Shaping a minibinder against a spore coat protein

The target is a spore coat protein from Eubacteriales, possibly a single domain of it. Its binding site is almost entirely helical, mixing aromatic and other hydrophobic side chains with polar and charged ones. The binder has 82 residues and approaches the site with two helices joined by a loop.

Target sequence: MHNQNEIKKILDQGMVSRSIIESKVAMRKCQLYSQMAQDKEVKDFFQKQASSMKGVIDYFQDKLSM

Starting binder: MSKQSKFLIEILETYLEMNALFARLIKFLKKTDKKMAENIKELQKESRNIFKDVIKKVGFEDAEEFIEIIDEAYDEVKEEIE

The predicted pose of the binder on its target:
Amino acid sequence: MHNQNEIKKILDQGMVSRSIIESKVAMRKCQLYSQMAQDKEVKDFFQKQASSMKGVIDYFQDKLSM
Amino acid sequence: MSKQSKFLIEILETYLEMNALFARLIKFLKKTDKKMAENIKELQKESRNIFKDVIKKVGFEDAEEFIEIIDEAYDEVKEEIE
């Protein structure tokens, strides 16, 4: 049996899992674009963006392991 | 439609998806982790600048239109967050 607090906690866990998935997709797209680009500055821009998404992934993964 | 134009469209779509993701994260985090919400706001600003710089580098005649789309999407999301 669930009360409203337990239901809200389940929904928050779903948001965390969704955020990890979407952030991983964005990171992988940026990594791919960096590999496809030949211009060093463009490669560096996409690498920087991918690193930012990794930070988001790490934050939310830490929340799940608690 | 050239290969370059198709690539630019994919880059733009990726930005639009990331911008929407950041907005959702900021709304969620405002009440649970304000520091992280502010960090995501900074990432949103940085993402806008990164994608604009990429478009300027690779986008010839389409660069101005795509940059305008990026700026409008960013501003629209920012209004929803506030």

Every structure and outcome here is computed, and none is measured. Each variant is built from, and compared with, the best design so far. Substitutions are always in the binder, and the residues they contact belong to the target.

Problem: Glu17, in the binder's first helix, forms a salt bridge with target Lys29. With Glu17→Ser, would the binder hold on more firmly?

Solution: No, about as firmly, the prediction says, so Glu17 stays. Serine makes no lasting contact, which suggests the salt bridge contributes little.

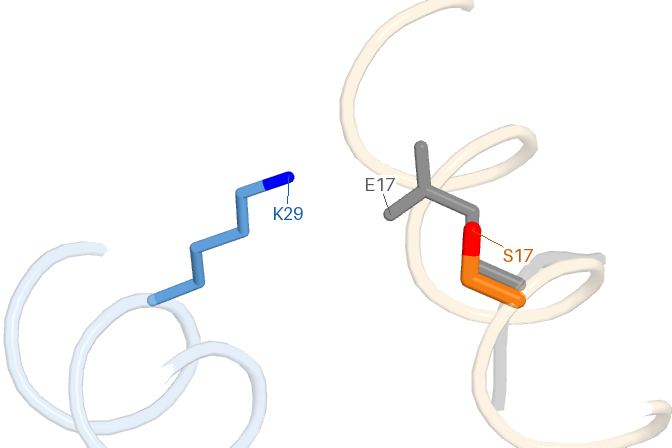
Glu17→Ser beside target Lys29, with the old side chain gray, the new one orange and the target blue. Throughout, dashed lines are the polar contacts of just the one model drawn; a bond that most other predictions lack is treated as absent in the text.

Problem: Met18, midway along the first helix, rests against target Ala26, Gln49 and Met53. Does Met18→Phe compromise recognition?

Solution: Yes, predicted recognition suffers badly. Phenylalanine touches Ala26 and Cys30 but loses Gln49 and Met53, while binder Phe7 and Ile11 lose contacts too. A rigid ring probably cannot fit where flexible methionine does.

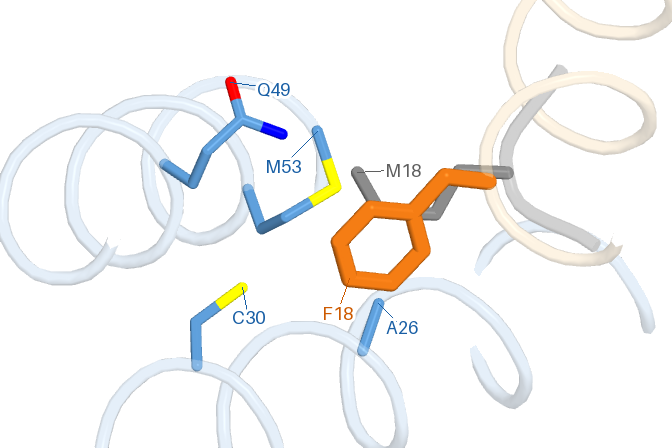
Met18→Phe with target Ala26, Cys30, Gln49 and Met53.

Problem: In the first helix, Phe7 lies against target Tyr33 and Met36, while Arg24 touches Met15 and Arg18 and pairs with Glu22. Evaluate the effect of Phe7→Gln and Arg24→Glu on affinity.

Solution: Predicted affinity falls sharply, and no reliable bound arrangement emerges. Losing the ring could be responsible, as could placing a negative charge beside Glu22.

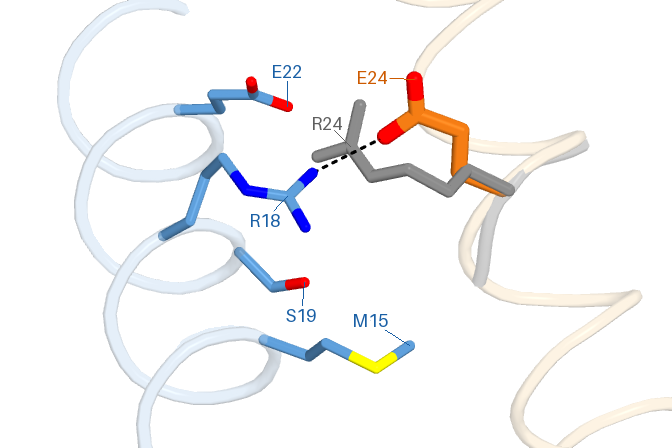
Arg24→Glu with target Met15, Arg18, Ser19 and Glu22.

Problem: Glu10, in the first helix, grazes target Tyr33. Lys57, in the second, touches Val42 and forms salt bridges with Asp39 and Glu41. Do Glu10→Asn and Lys57→Arg give the target a stronger partner?

Solution: Yes, a stronger one is predicted, and both substitutions carry forward. Asn10 settles against Tyr33, with a backbone hydrogen bond between them. Arg57 lies along Asp39, Glu41 and Val42, keeping the Asp39 salt bridge. Its broad charged tip may suit this acidic patch, though either change could explain the gain.

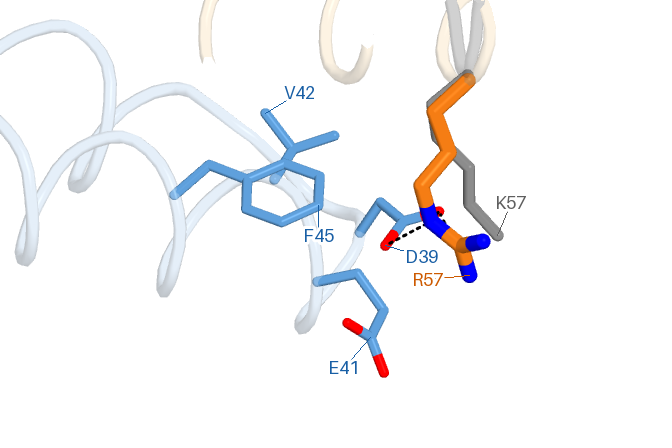
Lys57→Arg with target Asp39, Glu41, Val42 and Phe45.

Problem: Asp33, in the loop, hydrogen-bonds to target Tyr59. In the second helix, Leu43 brushes Ser52 and Val56, Asp53 touches Phe45, and Val54 touches Phe45 and Phe46. What are Asp33→Arg, Leu43→Thr, Asp53→Ser and Val54→Ala likely to do to binding?

Solution: Likely diminish it greatly, as the binder cannot be placed with confidence. Smaller side chains may leave the target's phenylalanines uncovered, and the loop's hydrogen bond is also at risk.

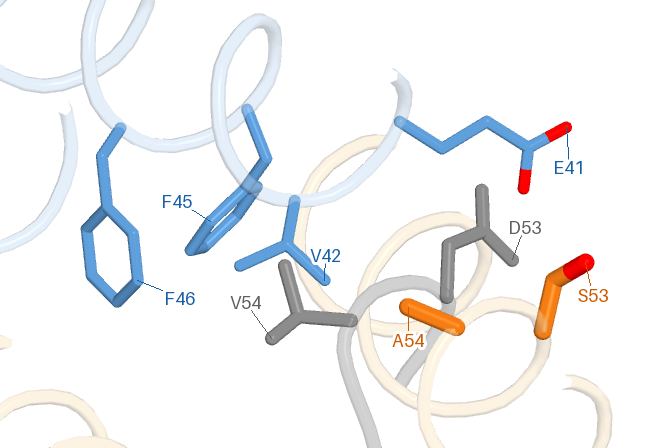
Val54→Ala and Asp53→Ser with target Glu41, Val42, Phe45 and Phe46.

Problem: Leu21 touches target Glu22, Met36 touches Tyr59, Val54 meets Phe45 and Phe46, and Arg57 pairs with Asp39. Would Leu21→Asn, Met36→Val, Val54→Ile and Arg57→Tyr tighten the hold?

Solution: No, the predicted hold is far weaker, with no trustworthy complex to inspect. Tyrosine cannot supply the positive charge at the acidic patch, which is one possible cause among several.

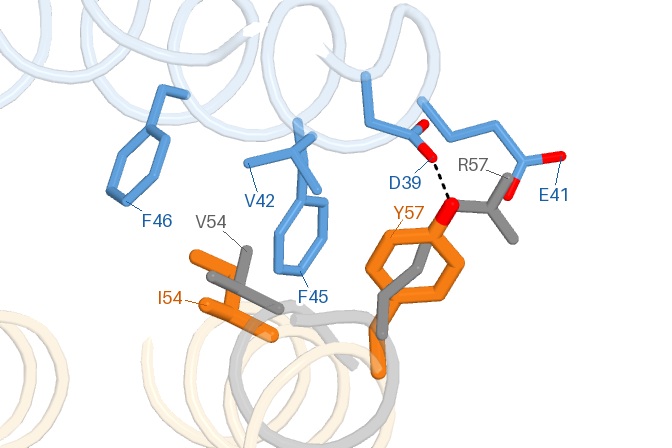
Arg57→Tyr and Val54→Ile with target Asp39, Glu41, Val42, Phe45 and Phe46.

Problem: Glu17 pairs with target Lys29 and Phe22 touches Met53, while binder Lys35 and Glu42 have no stable partners. Do Glu17→Asp, Phe22→Leu, Lys35→Glu and Glu42→Lys compromise recognition?

Solution: No, predicted recognition is essentially unaffected, and the variant is set aside. The shorter Asp17 and Leu22 only skim their partners, and the reversed charges find none. These contacts appear to have some slack.

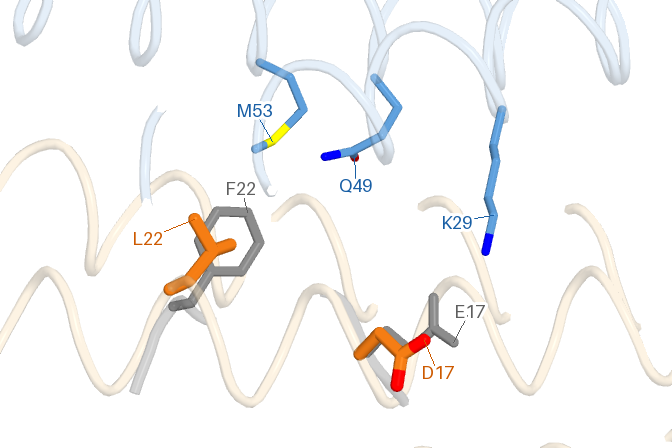
Phe22→Leu and Glu17→Asp with target Lys29, Gln49 and Met53.

Problem: Leu21 touches target Glu22, Phe22 touches Met53, Arg24 pairs with Glu22, and Arg57 pairs with Asp39. Evaluate the effect of Leu21→Ile, Phe22→Val, Arg24→Leu and Arg57→Lys on affinity.

Solution: Predicted affinity drops steeply, and the binding mode becomes uncertain. Lys57 worked in the starting design, so suspicion falls more on the first helix, which loses a charged partner for Glu22 and gains branched residues less suited to helices.

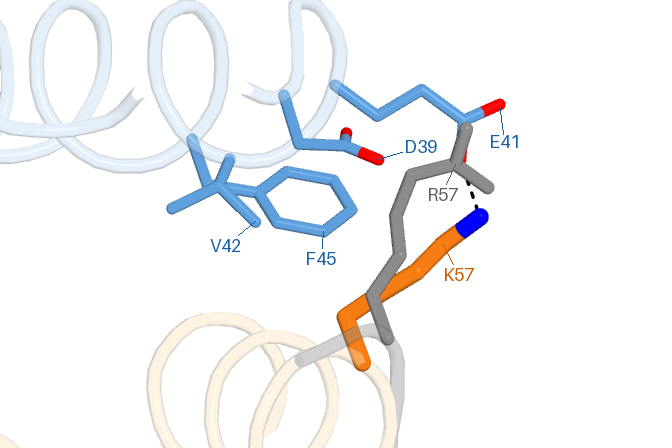
Arg57→Lys with target Asp39, Glu41, Val42 and Phe45.

Problem: Asn10 meets target Tyr33, Leu21 meets Glu22, Leu25 meets Phe60, and Arg57 pairs with Asp39. Do Asn10→Arg, Leu21→Val, Leu25→Ile and Arg57→Gln make a stronger partner?

Solution: No, a much weaker one is predicted, with no dependable fit. Position 57 again loses its charge, although the other changes prevent a firm attribution.

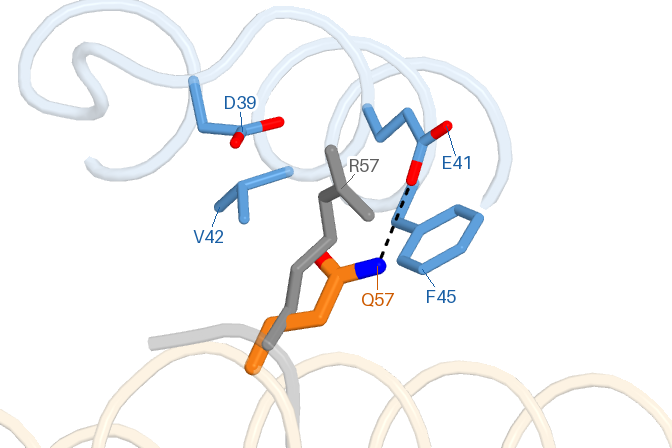
Arg57→Gln with target Asp39, Glu41, Val42 and Phe45.

Problem: Thr14, in the first helix, sits against target Lys29 and Tyr33 and hydrogen-bonds to the tyrosine. What is Thr14→Ile likely to do to binding?

Solution: Likely diminish it. Isoleucine touches both residues but has no hydroxyl for the hydrogen bond, and binder Asn10 loses its own bond to Tyr33. A small polar side chain seems to suit this spot.

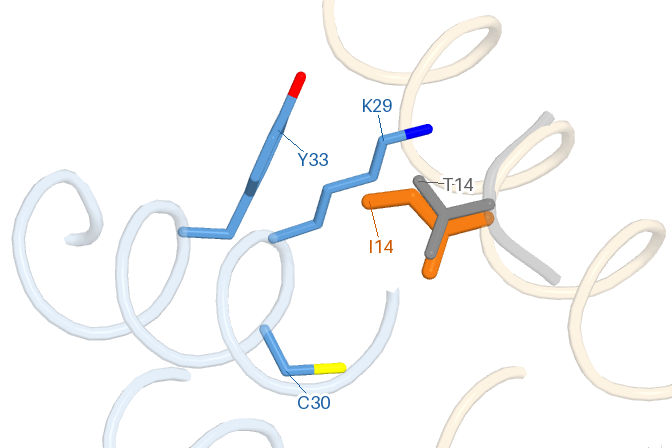
Thr14→Ile with target Lys29, Cys30 and Tyr33.

Problem: Phe7 covers target Tyr33 and Met36, Thr14 bonds to Tyr33, Phe28 touches Asp12 and Met15, and Val54 meets Phe45 and Phe46. Would Phe7→Met, Thr14→Met, Phe28→Met and Val54→Leu give a firmer hold?

Solution: No, a far looser one is predicted, without a convincing complex. Losing the Thr14 hydroxyl plausibly contributes, but aromatic rings disappear at the same time.

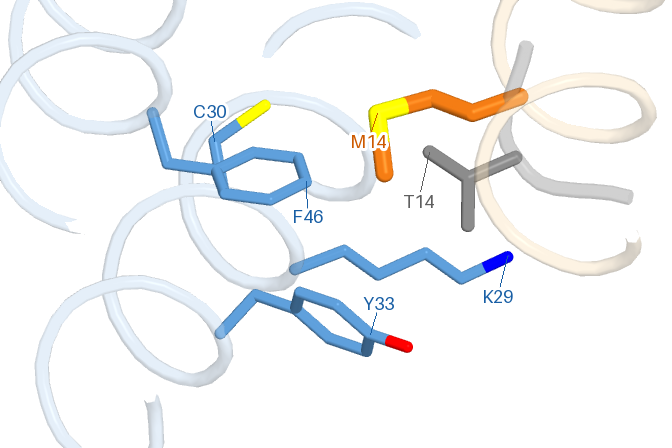
Thr14→Met with target Lys29, Cys30, Tyr33 and Phe46.

Problem: Asp33, in the binder's loop, touches target Tyr59 and hydrogen-bonds to it. Does Asp33→Tyr compromise recognition?

Solution: Yes, severely in the prediction, and this substitution alone leaves the binder's placement in doubt. The compact aspartate may both anchor Tyr59 and shape the loop, jobs a bulky ring would do poorly.

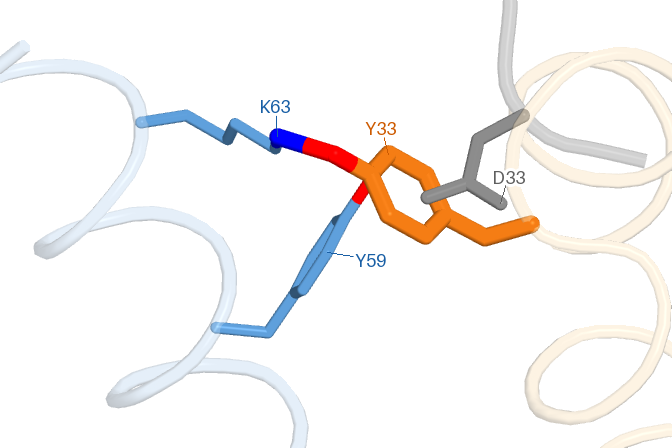
Asp33→Tyr with target Tyr59 and Lys63.

Problem: Asn10 rests on target Tyr33 and shares a backbone hydrogen bond with it. Evaluate the effect of Asn10→Lys on affinity.

Solution: Predicted affinity shows no discernible change, so Asn10 stays. Lysine gives up the packing but retains the backbone bond, which probably depends little on the side chain.

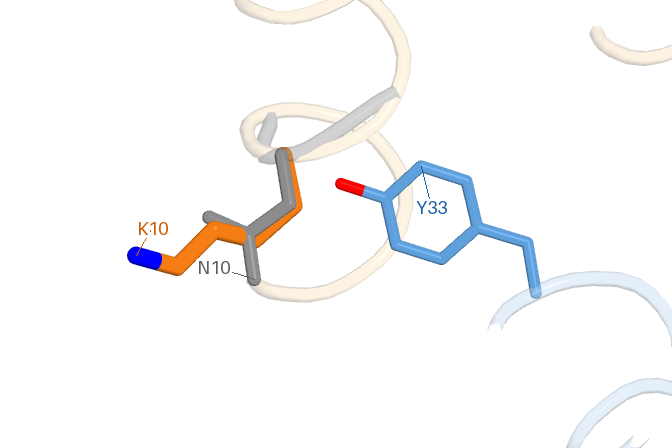
Asn10→Lys beside target Tyr33.

Problem: Leu25, late in the first helix, touches target Phe60. Does Leu25→Ile give the target a stronger partner?

Solution: Yes, a stronger one is predicted, and this becomes the best design so far. Isoleucine keeps Phe60 and adds Ser19. Nearby, binder Arg24 gains a hydrogen bond to Ser19 and binder Phe28 reaches Phe60, suggesting that the different branching seats this end more snugly. The same substitution appeared in an earlier losing combination, where its companions presumably masked the benefit.

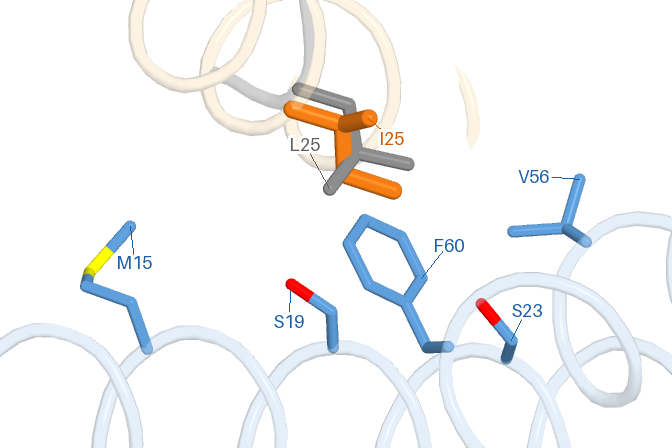
Leu25→Ile with target Met15, Ser19, Ser23, Val56 and Phe60.

Problem: Ile11 touches target Tyr33 and Phe46, Glu17 pairs with Lys29, Phe22 touches Met53, and Phe51, in the second helix, meets Phe46 and Gln49. What are Ile11→Val, Glu17→Asp, Phe22→Leu and Phe51→Leu likely to do to binding?

Solution: Likely diminish it a great deal. Asp17 and Leu22 keep their partners, but Val11 retains only Phe46, Leu51 shifts to Phe45, and binder Phe7 leaves Tyr33 and Met36. Since Asp17 and Leu22 were tolerated before, the smaller side chains around target Phe46 are the likelier cause.

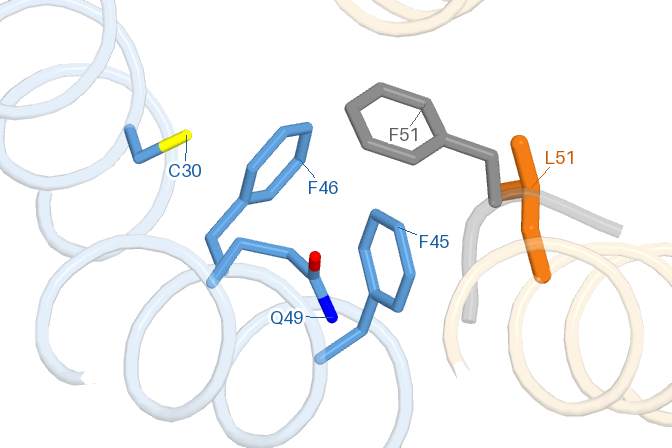
Phe51→Leu with target Cys30, Phe45, Phe46 and Gln49.

Problem: Leu21, in the first helix, lies against target Glu22 and Ser23. Would Leu21→Met hold the target more firmly?

Solution: No, the predicted hold is about the same, and Leu21 stays. Methionine reaches the same partners and seems an adequate stand-in, though binder Arg24 loses touch with Met15 and Ser19.

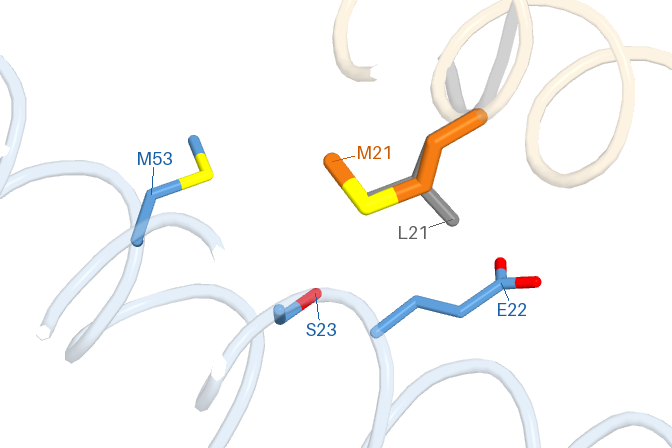
Leu21→Met with target Glu22, Ser23 and Met53.

Problem: Asn10 still has its packing and backbone hydrogen bond with target Tyr33. Does Asn10→Asp compromise recognition?

Solution: No, predicted recognition holds level, and Asn10 remains. Like lysine, aspartate keeps just the backbone bond, so charge appears to matter little here.

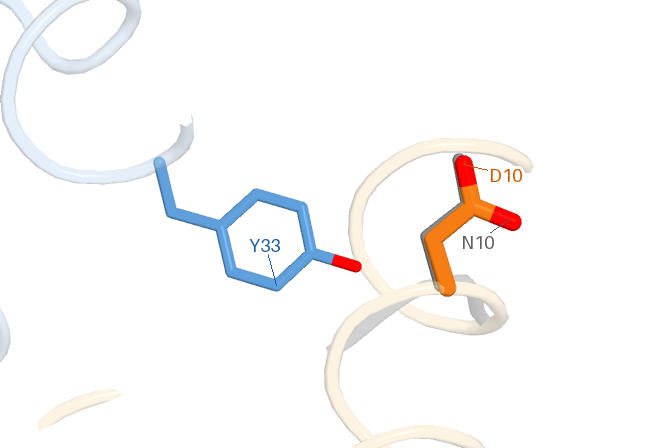
Asn10→Asp beside target Tyr33.

Problem: Ile11 touches target Tyr33 and Phe46, and Phe28 touches Asp12, Met15, Val16 and Phe60. Thr32, in the loop, has no regular partner, while Ser47 hydrogen-bonds to Gln49. Evaluate the effect of Ile11→Ala, Phe28→Trp, Thr32→Arg and Ser47→Thr on affinity.

Solution: Predicted affinity increases, and all four carry forward. Trp28 keeps the old contacts and adds a hydrogen bond to Asp12, with which Arg32 forms a salt bridge. Thr47 keeps its bond to Gln49 and adds packing. Ala11 hardly reaches its partners, but binder Phe7 now meets Phe46. Engaging Asp12 is a plausible source of the gain, though no substitution is tested alone.

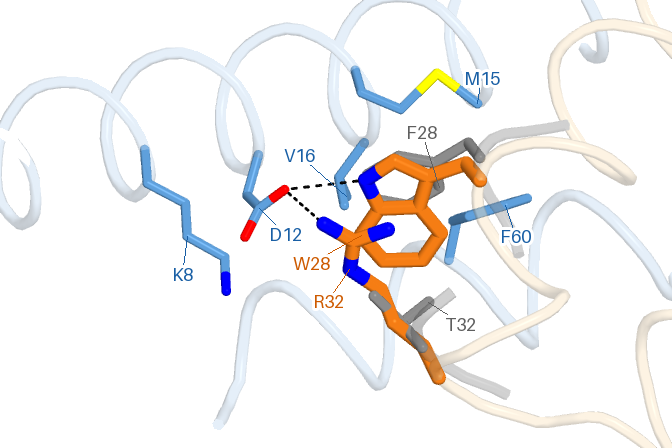
Phe28→Trp and Thr32→Arg with target Lys8, Asp12, Met15, Val16 and Phe60.

Problem: In the second helix, Asn39 makes no consistent contact and Val58 touches target Val42. Do Asn39→Lys and Val58→Leu make a stronger partner?

Solution: No, an equivalent one is predicted, and neither is kept. Lys39 finds no partner and Leu58 touches the same valine, so the extra length seems to add nothing.

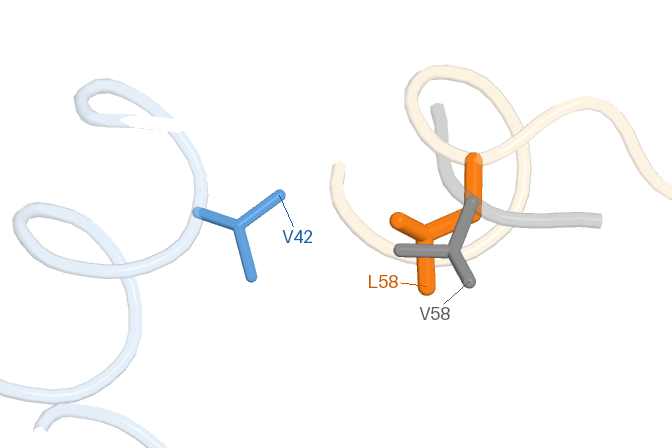
Val58→Leu beside target Val42.

The best design overall carries Glu10→Asn, Ile11→Ala, Leu25→Ile, Phe28→Trp, Thr32→Arg, Ser47→Thr and Lys57→Arg. It is predicted to bind far better than the start, through a confidently modelled interface.

Final binder: MSKQSKFLINALETYLEMNALFARIIKWLKKRDKKMAENIKELQKETRNIFKDVIKRVGFEDAEEFIEIIDEAYDEVKEEIE

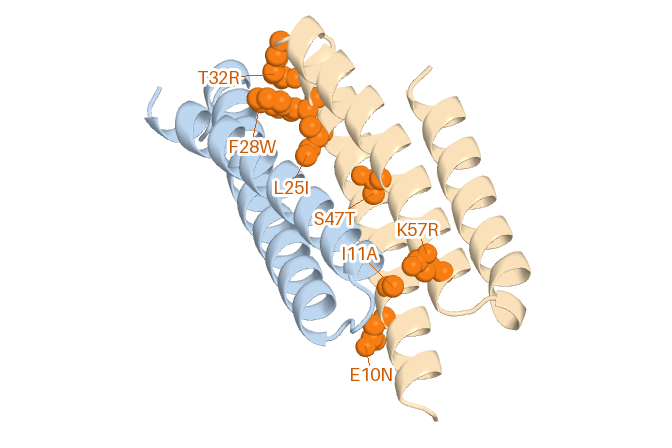
The final complex, with the target pale blue, the binder pale orange and side chains that differ from the start as orange spheres.

The predictions favor a binder that covers this target's hydrophobic patches with well-fitted side chains and answers its polar groups. The clearest evidence supports a small hydroxyl-bearing residue at binder position 14 for target Tyr33, flexible methionine at 18 between Ala26 and Met53, isoleucine at 25 against Ser19 and Phe60, and compact aspartate at 33 for Tyr59.

Combined substitutions suggest more tentatively that binder Phe7, Phe51 and Val54 should cover the target's aromatic cluster of Tyr33, Phe45 and Phe46. They also favor tryptophan at 28 and arginine at 32 for target Asp12, arginine at 24 for Glu22, and a positive residue at 57 for Asp39 and Glu41.

Binder positions 10 and 17 tolerate several polar residues, and 21 accepts leucine or methionine. The predictions argue against bulky rings at 18 or 33 and a purely hydrophobic residue at 14, and they urge caution about removing the positive charges at 24 and 57.